The target is a DUF2922 family protein from Bacillota: MKVLELKFDTEIGKIVTISISDPKPNLTPDQIKTAMTAIIDSDVFHKEGYKFTAINQARIVARDVTEFDLMS

The starting binder is a nanobody, numbered sequentially along its chain: EVQLVESGGRLVRTGGSLRLSCAASGSISSFNVMGWFRQAPGKEREVVALIFKNDGMTWHADFVKGRFTISRDNAKNTVYLQMNSLKPEDTAVYYCAAISAARSRKYWGQGTQVTVSS

The predicted pose of the binder on its target:
Amino acid sequence: MKVLELKFDTEIGKIVTISISDPKPNLTPDQIKTAMTAIIDSDVFHKEGYKFTAINQARIVARDVTEFDLMS
Amino acid sequence: EVQLVESGGRLVRTGGSLRLSCAASGSISSFNVMGWFRQAPGKEREVVALIFKNDGMTWHADFVKGRFTISRDNAKNTVYLQMNSLKPEDTAVYYCAAISAARSRKYWGQGTQVTVSS
């Protein structure tokens, strides 16, 4: 299971993460940058007066789980 | 100038399903972001789901994740919100919005009322 984490700077200095589950393969850096710029310009997450001011980081996080059978 | 018209809101029972439509009068390919917002009585408008210009990217708020799905039909210039497993807490006026690439122009529809009875 993969999550695309979009991290933004805010006007109060906190970093806020918006997570997109199961991102399509082959996303390009330009597509990600365009989406993040649209989020900043649209101010759609202006909750409690915090504005997103700049792109901080974007990353894909993948988690792999191996379960061991410990029952006999 | 772009006009957005929502439709599909109505009264449904808890656990029911509903699909909202947002028809745009102009080309939706000119918008970086389109989405659905809702406003319950006495509350601020909150974002429910977004769909980005890249069709591979959608976002859903945690409070609707797994129950609501945003989608788009570019040929019909329409954005949809499929709403499943509805709860009374989902009762609100639902608004369609589009955000232009040109300098934060936001376009809003008039809203469609969704009421979920117990």

The structures and outcomes described here all come from a structural model, so they are plausible predictions that no measurement has confirmed.

## Methionine at 59

Does mutating the binder's tryptophan 59 to methionine reduce its affinity for the target? Yes, predicted affinity falls. Trp59, in CDR2, rests against the target's Ile18 and Phe45, whereas with methionine the binder can no longer be placed reliably. A thin, flexible chain probably cannot replace a broad ring across these hydrophobic residues. The starting sequence remains our working design, the one each new design has to beat.

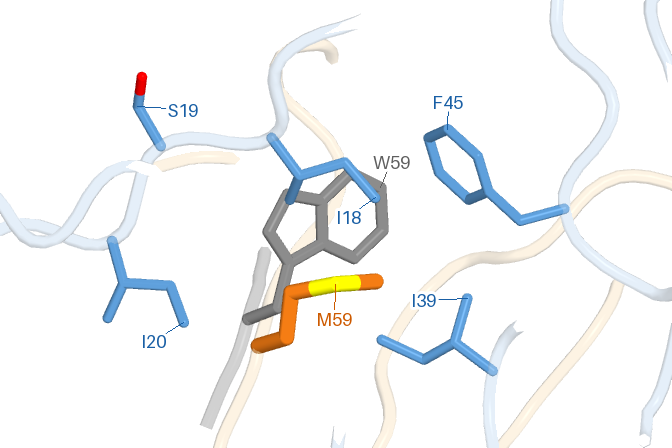
Tryptophan 59 to methionine, with the old side chain in gray, the new one in orange and the target's Ile18, Ser19, Ile20, Ile39 and Phe45 in blue. Only one of the repeated predictions is pictured each time, with dashes for its possible hydrogen bonds; only those that persist from model to model count as bonds in the text.

## Tryptophan at 50

How does leucine 50 to tryptophan alter the way the binder recognises the target? Modelled recognition worsens. Leu50 of CDR2 also lies against the target's Phe45, and the tryptophan design finds no convincing binding position. Both side chains are hydrophobic, so the likely problem is fitting a much larger one into the same space. We keep leucine.

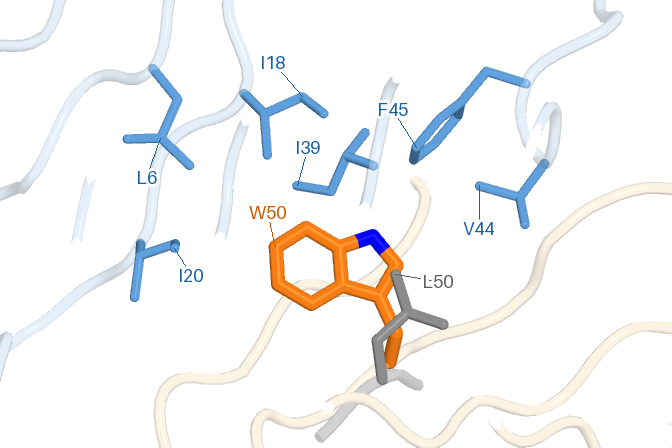
Leucine 50 to tryptophan, among the target's Leu6, Ile18, Ile20, Ile39, Val44 and Phe45.

## Leucine at 32

Does asparagine 32 to leucine improve binding, or is it a liability? Neither, as the prediction is about the same. In CDR1, Asn32 only grazes the target's Ala38, while leucine settles against Thr34 and Ala38 on that helix. The binder's Asp55 also reaches the target's Leu27. Extra contact evidently need not make a better design, and asparagine stays.

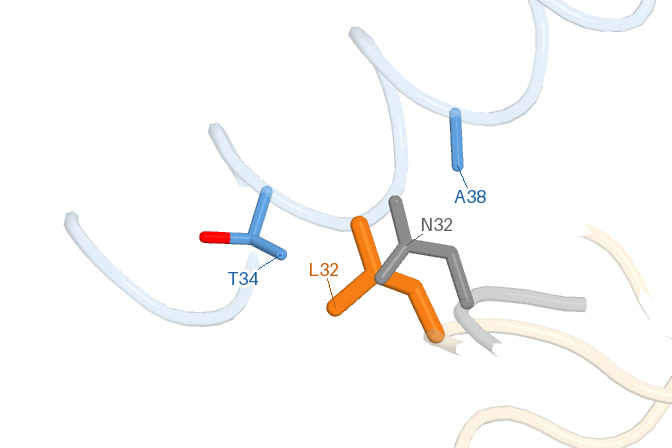
Asparagine 32 to leucine, beside the target's Thr34 and Ala38.

## Glutamine at 56 and valine at 57

Take glycine 56 to glutamine together with methionine 57 to valine: better binder, worse binder, or equivalent? A worse binder is predicted. Within CDR2, Gly56 brushes the target's Lys24 and Met57 lies on its Ile20 and Leu27, but the double mutant has no dependable placement. Valine may be too short to do methionine's job, though we cannot divide the blame between the mutations. Neither is kept.

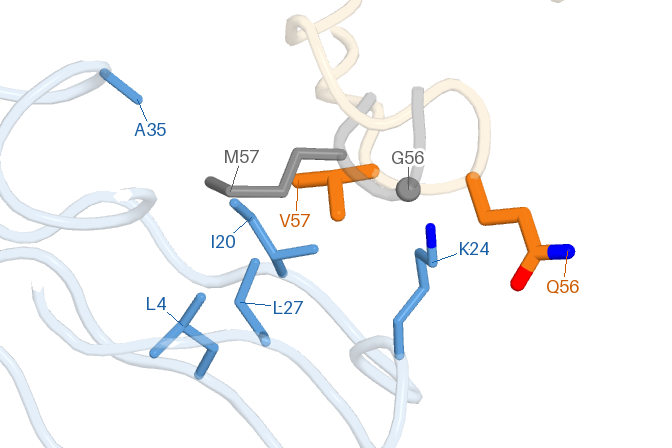
Glycine 56 to glutamine and methionine 57 to valine, with the target's Leu4, Ile20, Lys24, Leu27 and Ala35.

## Glutamate at 104

Is there any binding benefit from serine 104 to glutamate? The model shows neither benefit nor harm. Ser104, in CDR3, forms a hydrogen bond to the backbone of the target's Asp41. Glutamate gives up that bond and leans on the same residue, while the binder's Met57 picks up the target's Leu4. These changes may roughly cancel, and serine stays.

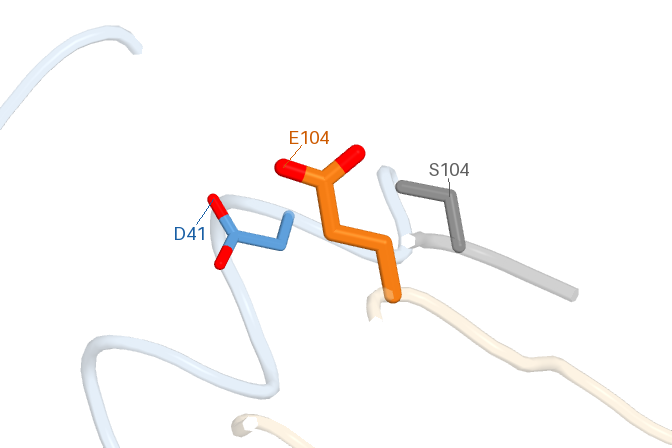
Serine 104 to glutamate, next to the target's Asp41.

## Glycine at 55

If aspartate 55 to glycine were the only difference from the working design, would binding remain the same? Yes, it is expected to stay much as it is. Asp55 in CDR2 hardly meets the target's Lys24, and glycine makes no lasting contact. Opposite charges near each other can look important, but this side chain seems to contribute little. The working design is unchanged.

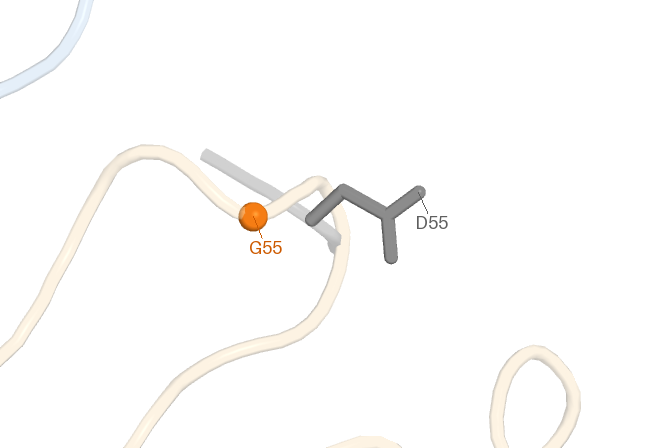
Aspartate 55 to glycine, with no target residue near enough to be drawn.

## Tyrosine at 52

Does phenylalanine 52 to tyrosine reduce affinity? Yes, computed affinity drops. Phe52 of CDR2 sits on Ala35 and Ile39 of the target's helix, and with tyrosine the model cannot settle on a bound arrangement. The only addition is a hydroxyl, which takes up room and is costly to bury without a hydrogen-bond partner. This nonpolar patch probably cannot accommodate it, so phenylalanine stays.

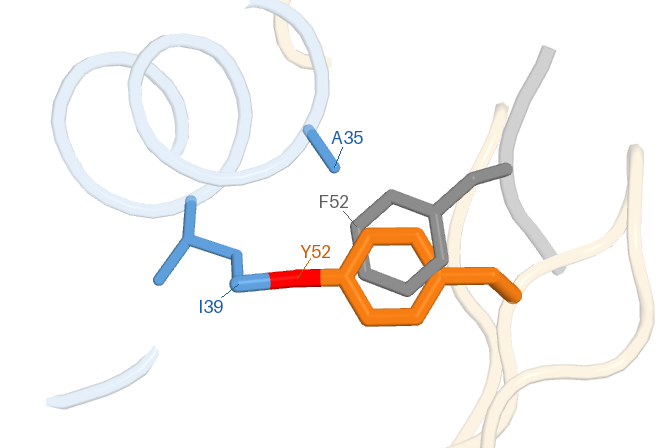
Phenylalanine 52 to tyrosine, with the target's Ala35 and Ile39.

## Valine at 56

How does glycine 56 to valine alter recognition of the target? Predicted recognition improves. Where glycine only skims the target's Lys24, valine rests on its helical Gln31. Other binder residues gain too: the backbone of Asp55 hydrogen-bonds to the target's Lys24, Leu50 meets its Val44, and Met57 meets its Leu4.

Valine allows far fewer backbone shapes than glycine, so it may steady CDR2 as well as supply a contact. Val56 joins the working design.

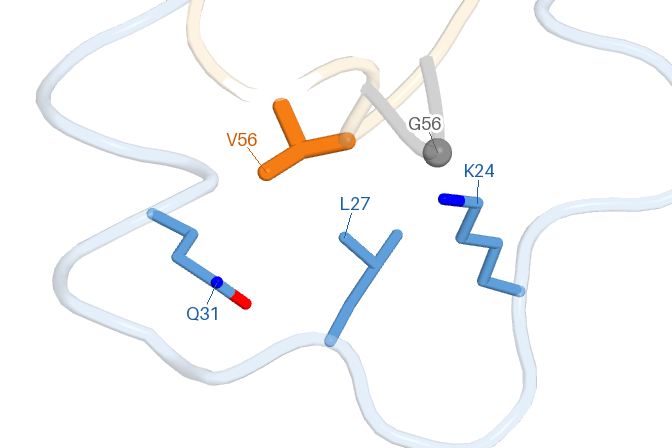
Glycine 56 to valine, near the target's Lys24, Leu27 and Gln31.

## Arginine at 106

Does lysine 106 to arginine help binding, or is it a liability? It is neutral in the model. Lys106, in CDR3, lies against the target's Ser42 and hydrogen-bonds to its backbone. Arginine keeps the bond without the packing, and the binder's Met57 gains the target's Ile32. Either long hydrogen-bond donor appears to serve, and we continue with lysine.

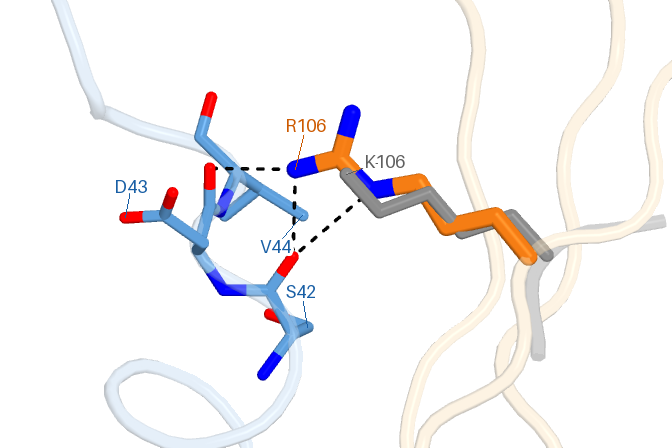
Lysine 106 to arginine, beside the target's Ser42, Asp43 and Val44.

## Isoleucine at 58 and leucine at 106

Consider threonine 58 to isoleucine along with lysine 106 to leucine: better, worse, or equivalent? The computed result is a worse binder. Position 58 in CDR2 scarcely touches the target's Ile20 with either side chain. Leu106 contacts the target's Ser42 and Val44 but lacks lysine's hydrogen bond. Elsewhere, the binder's Leu50 loses the target's Val44, and Met57 gains its Ile32.

The missing bond is a reasonable suspect, since arginine preserves it at no cost, but neither mutation is tested alone. Both are dropped.

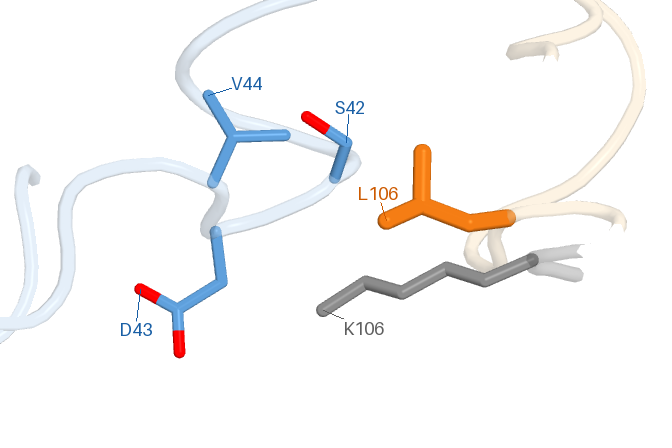
Lysine 106 to leucine, with the target's Ser42, Asp43 and Val44.

## Tyrosine at 52 alongside Val56

With Val56 now in the binder, is there any benefit from phenylalanine 52 to tyrosine? None, and the predicted penalty is large. Phenylalanine's fit against the target's Ala35 and Ile39 again gives way to an uncertain placement. Seeing a loss in both backgrounds strengthens the inference that a hydroxyl is unwelcome here. Phe52 remains.

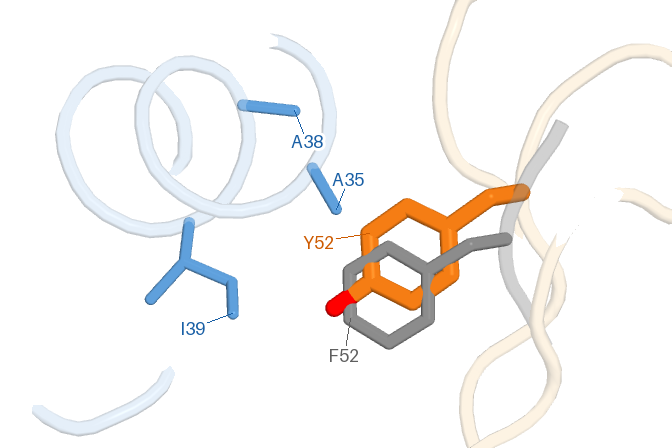
Phenylalanine 52 to tyrosine, near the target's Ala35, Ala38 and Ile39.

## Histidine at 32 and leucine at 33

If asparagine 32 to histidine and valine 33 to leucine were the only differences, would binding remain the same? No, it is predicted to increase. Both original CDR1 residues merely brush the target's Ala38. His32 makes similarly faint contact with the target's Thr34 and Ala38, while the longer Leu33 reaches Val44 in a target loop.

That hydrophobic contact is a tempting explanation, but the credit belongs to the pair. Both mutations enter the working design.

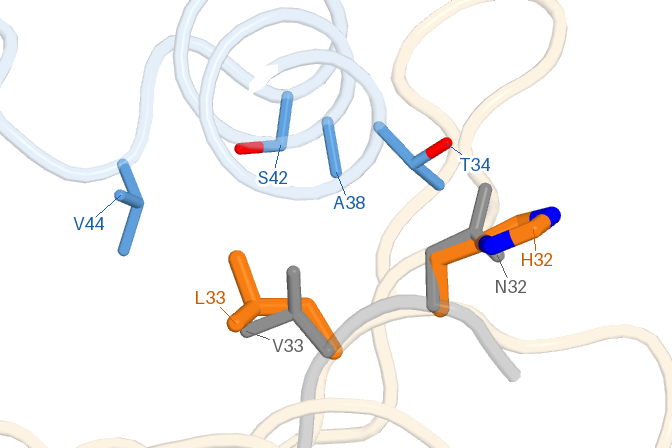
Asparagine 32 to histidine and valine 33 to leucine, with the target's Thr34, Ala38, Ser42 and Val44.

## Methionine at 50 and leucine at 52

Do leucine 50 to methionine and phenylalanine 52 to leucine together reduce affinity? Yes, modelled affinity falls sharply. Met50 retains the target's Phe45 and adds its Val44, but Leu52 holds only the target's Ala35 and lets go of Ile39. The binder's Leu33 and Val56 also lose the target's Val44 and Gln31, respectively. The pair seems to disturb the fit well beyond its own positions, although both replacements are hydrophobic. We keep neither.

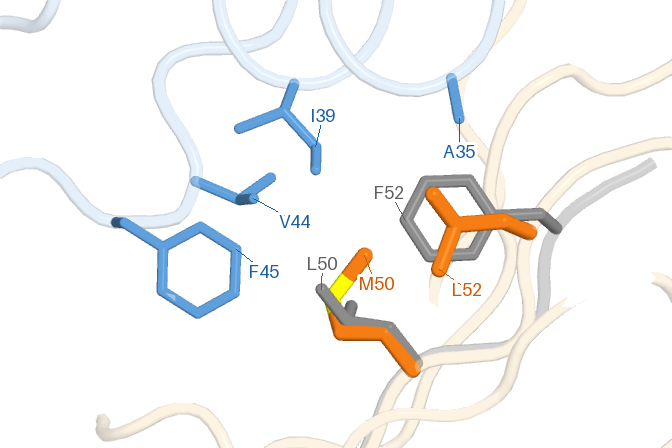
Leucine 50 to methionine and phenylalanine 52 to leucine, with the target's Ala35, Ile39, Val44 and Phe45.

## Tyrosine at 99

What does isoleucine 99 to tyrosine do to recognition? It improves in the model. Ile99 of CDR3 contacts only the target's Ser42, whereas tyrosine spreads across Ala38, Asp41 and Ser42. A broad ring with a polar tip plausibly suits this partly polar stretch of helix, in contrast to the nonpolar patch under the binder's Phe52. Tyr99 is carried forward.

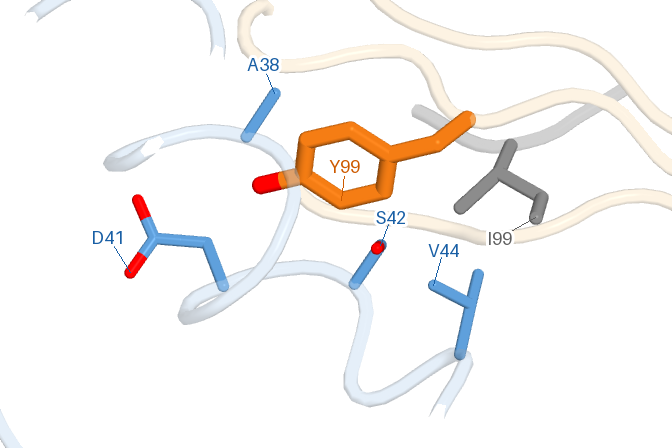
Isoleucine 99 to tyrosine, beside the target's Ala38, Asp41, Ser42 and Val44.

## Methionine at 58

Is threonine 58 to methionine an improvement or a liability? Neither, with predicted binding about level. Methionine, like threonine, only grazes the target's Ile20, and the binder's Leu33 trades the target's Val44 for its Ile39. Position 58 seems too peripheral for a longer side chain to help, so threonine stays.

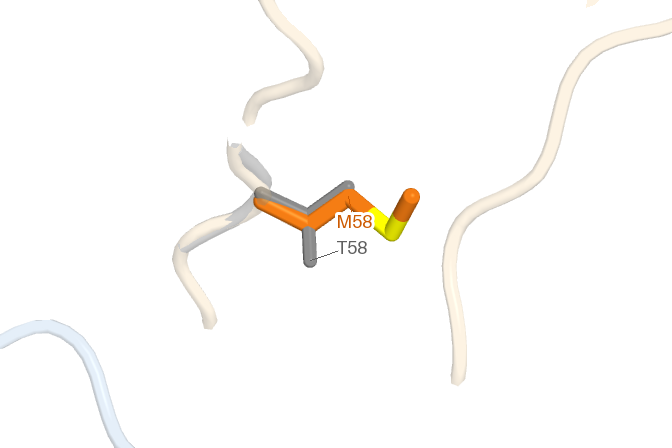
Threonine 58 to methionine, with no target residue close enough to appear.

## Isoleucine at 50

Now weigh leucine 50 to isoleucine: better binder, worse binder, or equivalent? A far worse binder is predicted. Isoleucine still meets the target's Phe45, the binder's Leu33 gains the target's Ile39, and the binder's Lys65 forms a hydrogen bond to the target's Ser21.

These contacts do not explain the loss. Isoleucine branches closer to the backbone, and a site sensitive to shape would also fit the tryptophan result, but that is conjecture. Leucine is retained.

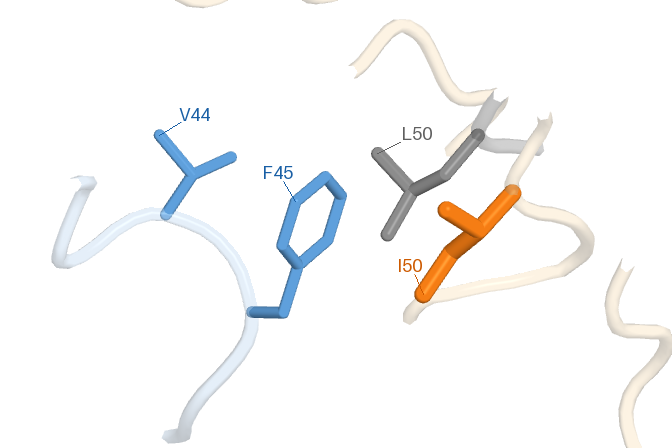
Leucine 50 to isoleucine, next to the target's Val44 and Phe45.

## Alanine at 56

Does binding gain anything from valine 56 to alanine? No, the model makes it a severe liability. Val56 rests on the target's Gln31, and the alanine design has no trustworthy bound position. Alanine may be too small to reach that residue or brace the loop. Yet earlier designs dock with glycine here, so size alone does not account for so large a drop. Valine stays.

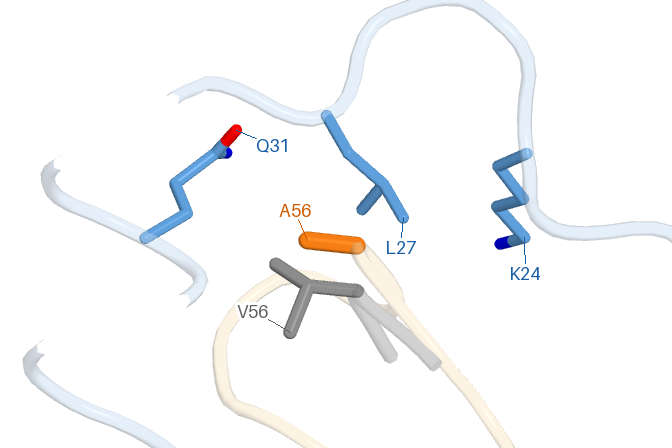
Valine 56 to alanine, near the target's Lys24, Leu27 and Gln31.

## Tyrosine at 33

If leucine 33 to tyrosine were the only change, would binding remain the same? Yes, it is expected to be about equal. Tyrosine keeps leucine's contacts with the target's Ala38 and Val44, and both touches and hydrogen-bonds to its Ser42. The binder's His32 also settles onto the target's Ala38. The new bond may only repay the cost of taking polar groups out of water, and Leu33 stays.

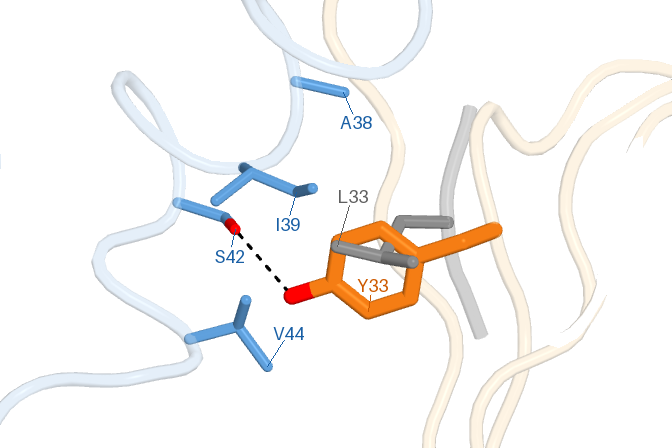
Leucine 33 to tyrosine, with the target's Ala38, Ile39, Ser42 and Val44.

## What this target asks of a binder

The best design overall combines asparagine 32 to histidine, valine 33 to leucine, glycine 56 to valine and isoleucine 99 to tyrosine. It is predicted to be a far better binder than the start, though confidence in its modelled interface is moderate.

Its sequence is: EVQLVESGGRLVRTGGSLRLSCAASGSISSFHLMGWFRQAPGKEREVVALIFKNDVMTWHADFVKGRFTISRDNAKNTVYLQMNSLKPEDTAVYYCAAYSAARSRKYWGQGTQVTVSS

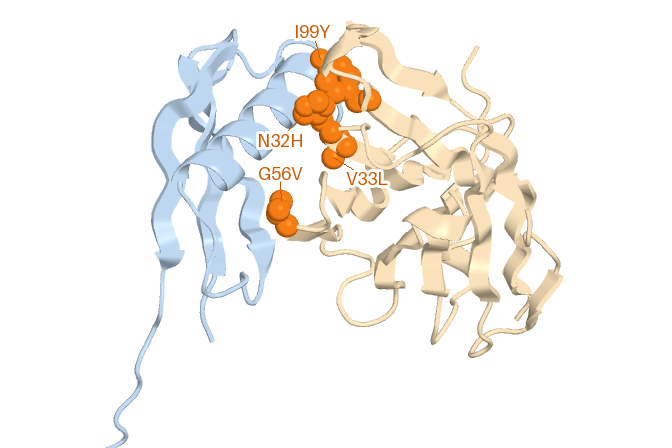
The whole final complex, with the target in pale blue, the binder in pale orange and the side chains that differ from the start as orange spheres.

The predictions favor a largely hydrophobic interface built around CDR2. The binder's Leu50 and Trp59 meet the target's Phe45, with Trp59 extending to its strand residues Ile18 and Ile20. Phe52 covers the target's Ala35 and Ile39, while the long Met57 reaches its Leu4, Ile20, Leu27 and Ala35. Valine is preferred at 56, against the target's Gln31, next to a hydrogen bond from the Asp55 backbone to the target's Lys24. The framework's Phe37 and Val47, never varied here, rest on the target's Val44 and Phe45.

In the other binder loops, the predictions favor leucine or tyrosine at 33, in company with His32, against the target's Ala38 and Val44. They also favor tyrosine at 99 along the target's helix, and lysine or arginine at 106 to donate a hydrogen bond to the backbone of its Ser42. The single mutations at binder positions 55, 58 and 104 make little difference.

The model argues against disturbing the shapes within CDR2: tryptophan or isoleucine at 50, tyrosine at 52, alanine at 56 and methionine at 59 all fare worse, as does Met50 paired with Leu52. Even a close chemical relative can be costly in this part of the interface, and added contacts alone do not guarantee better predicted binding.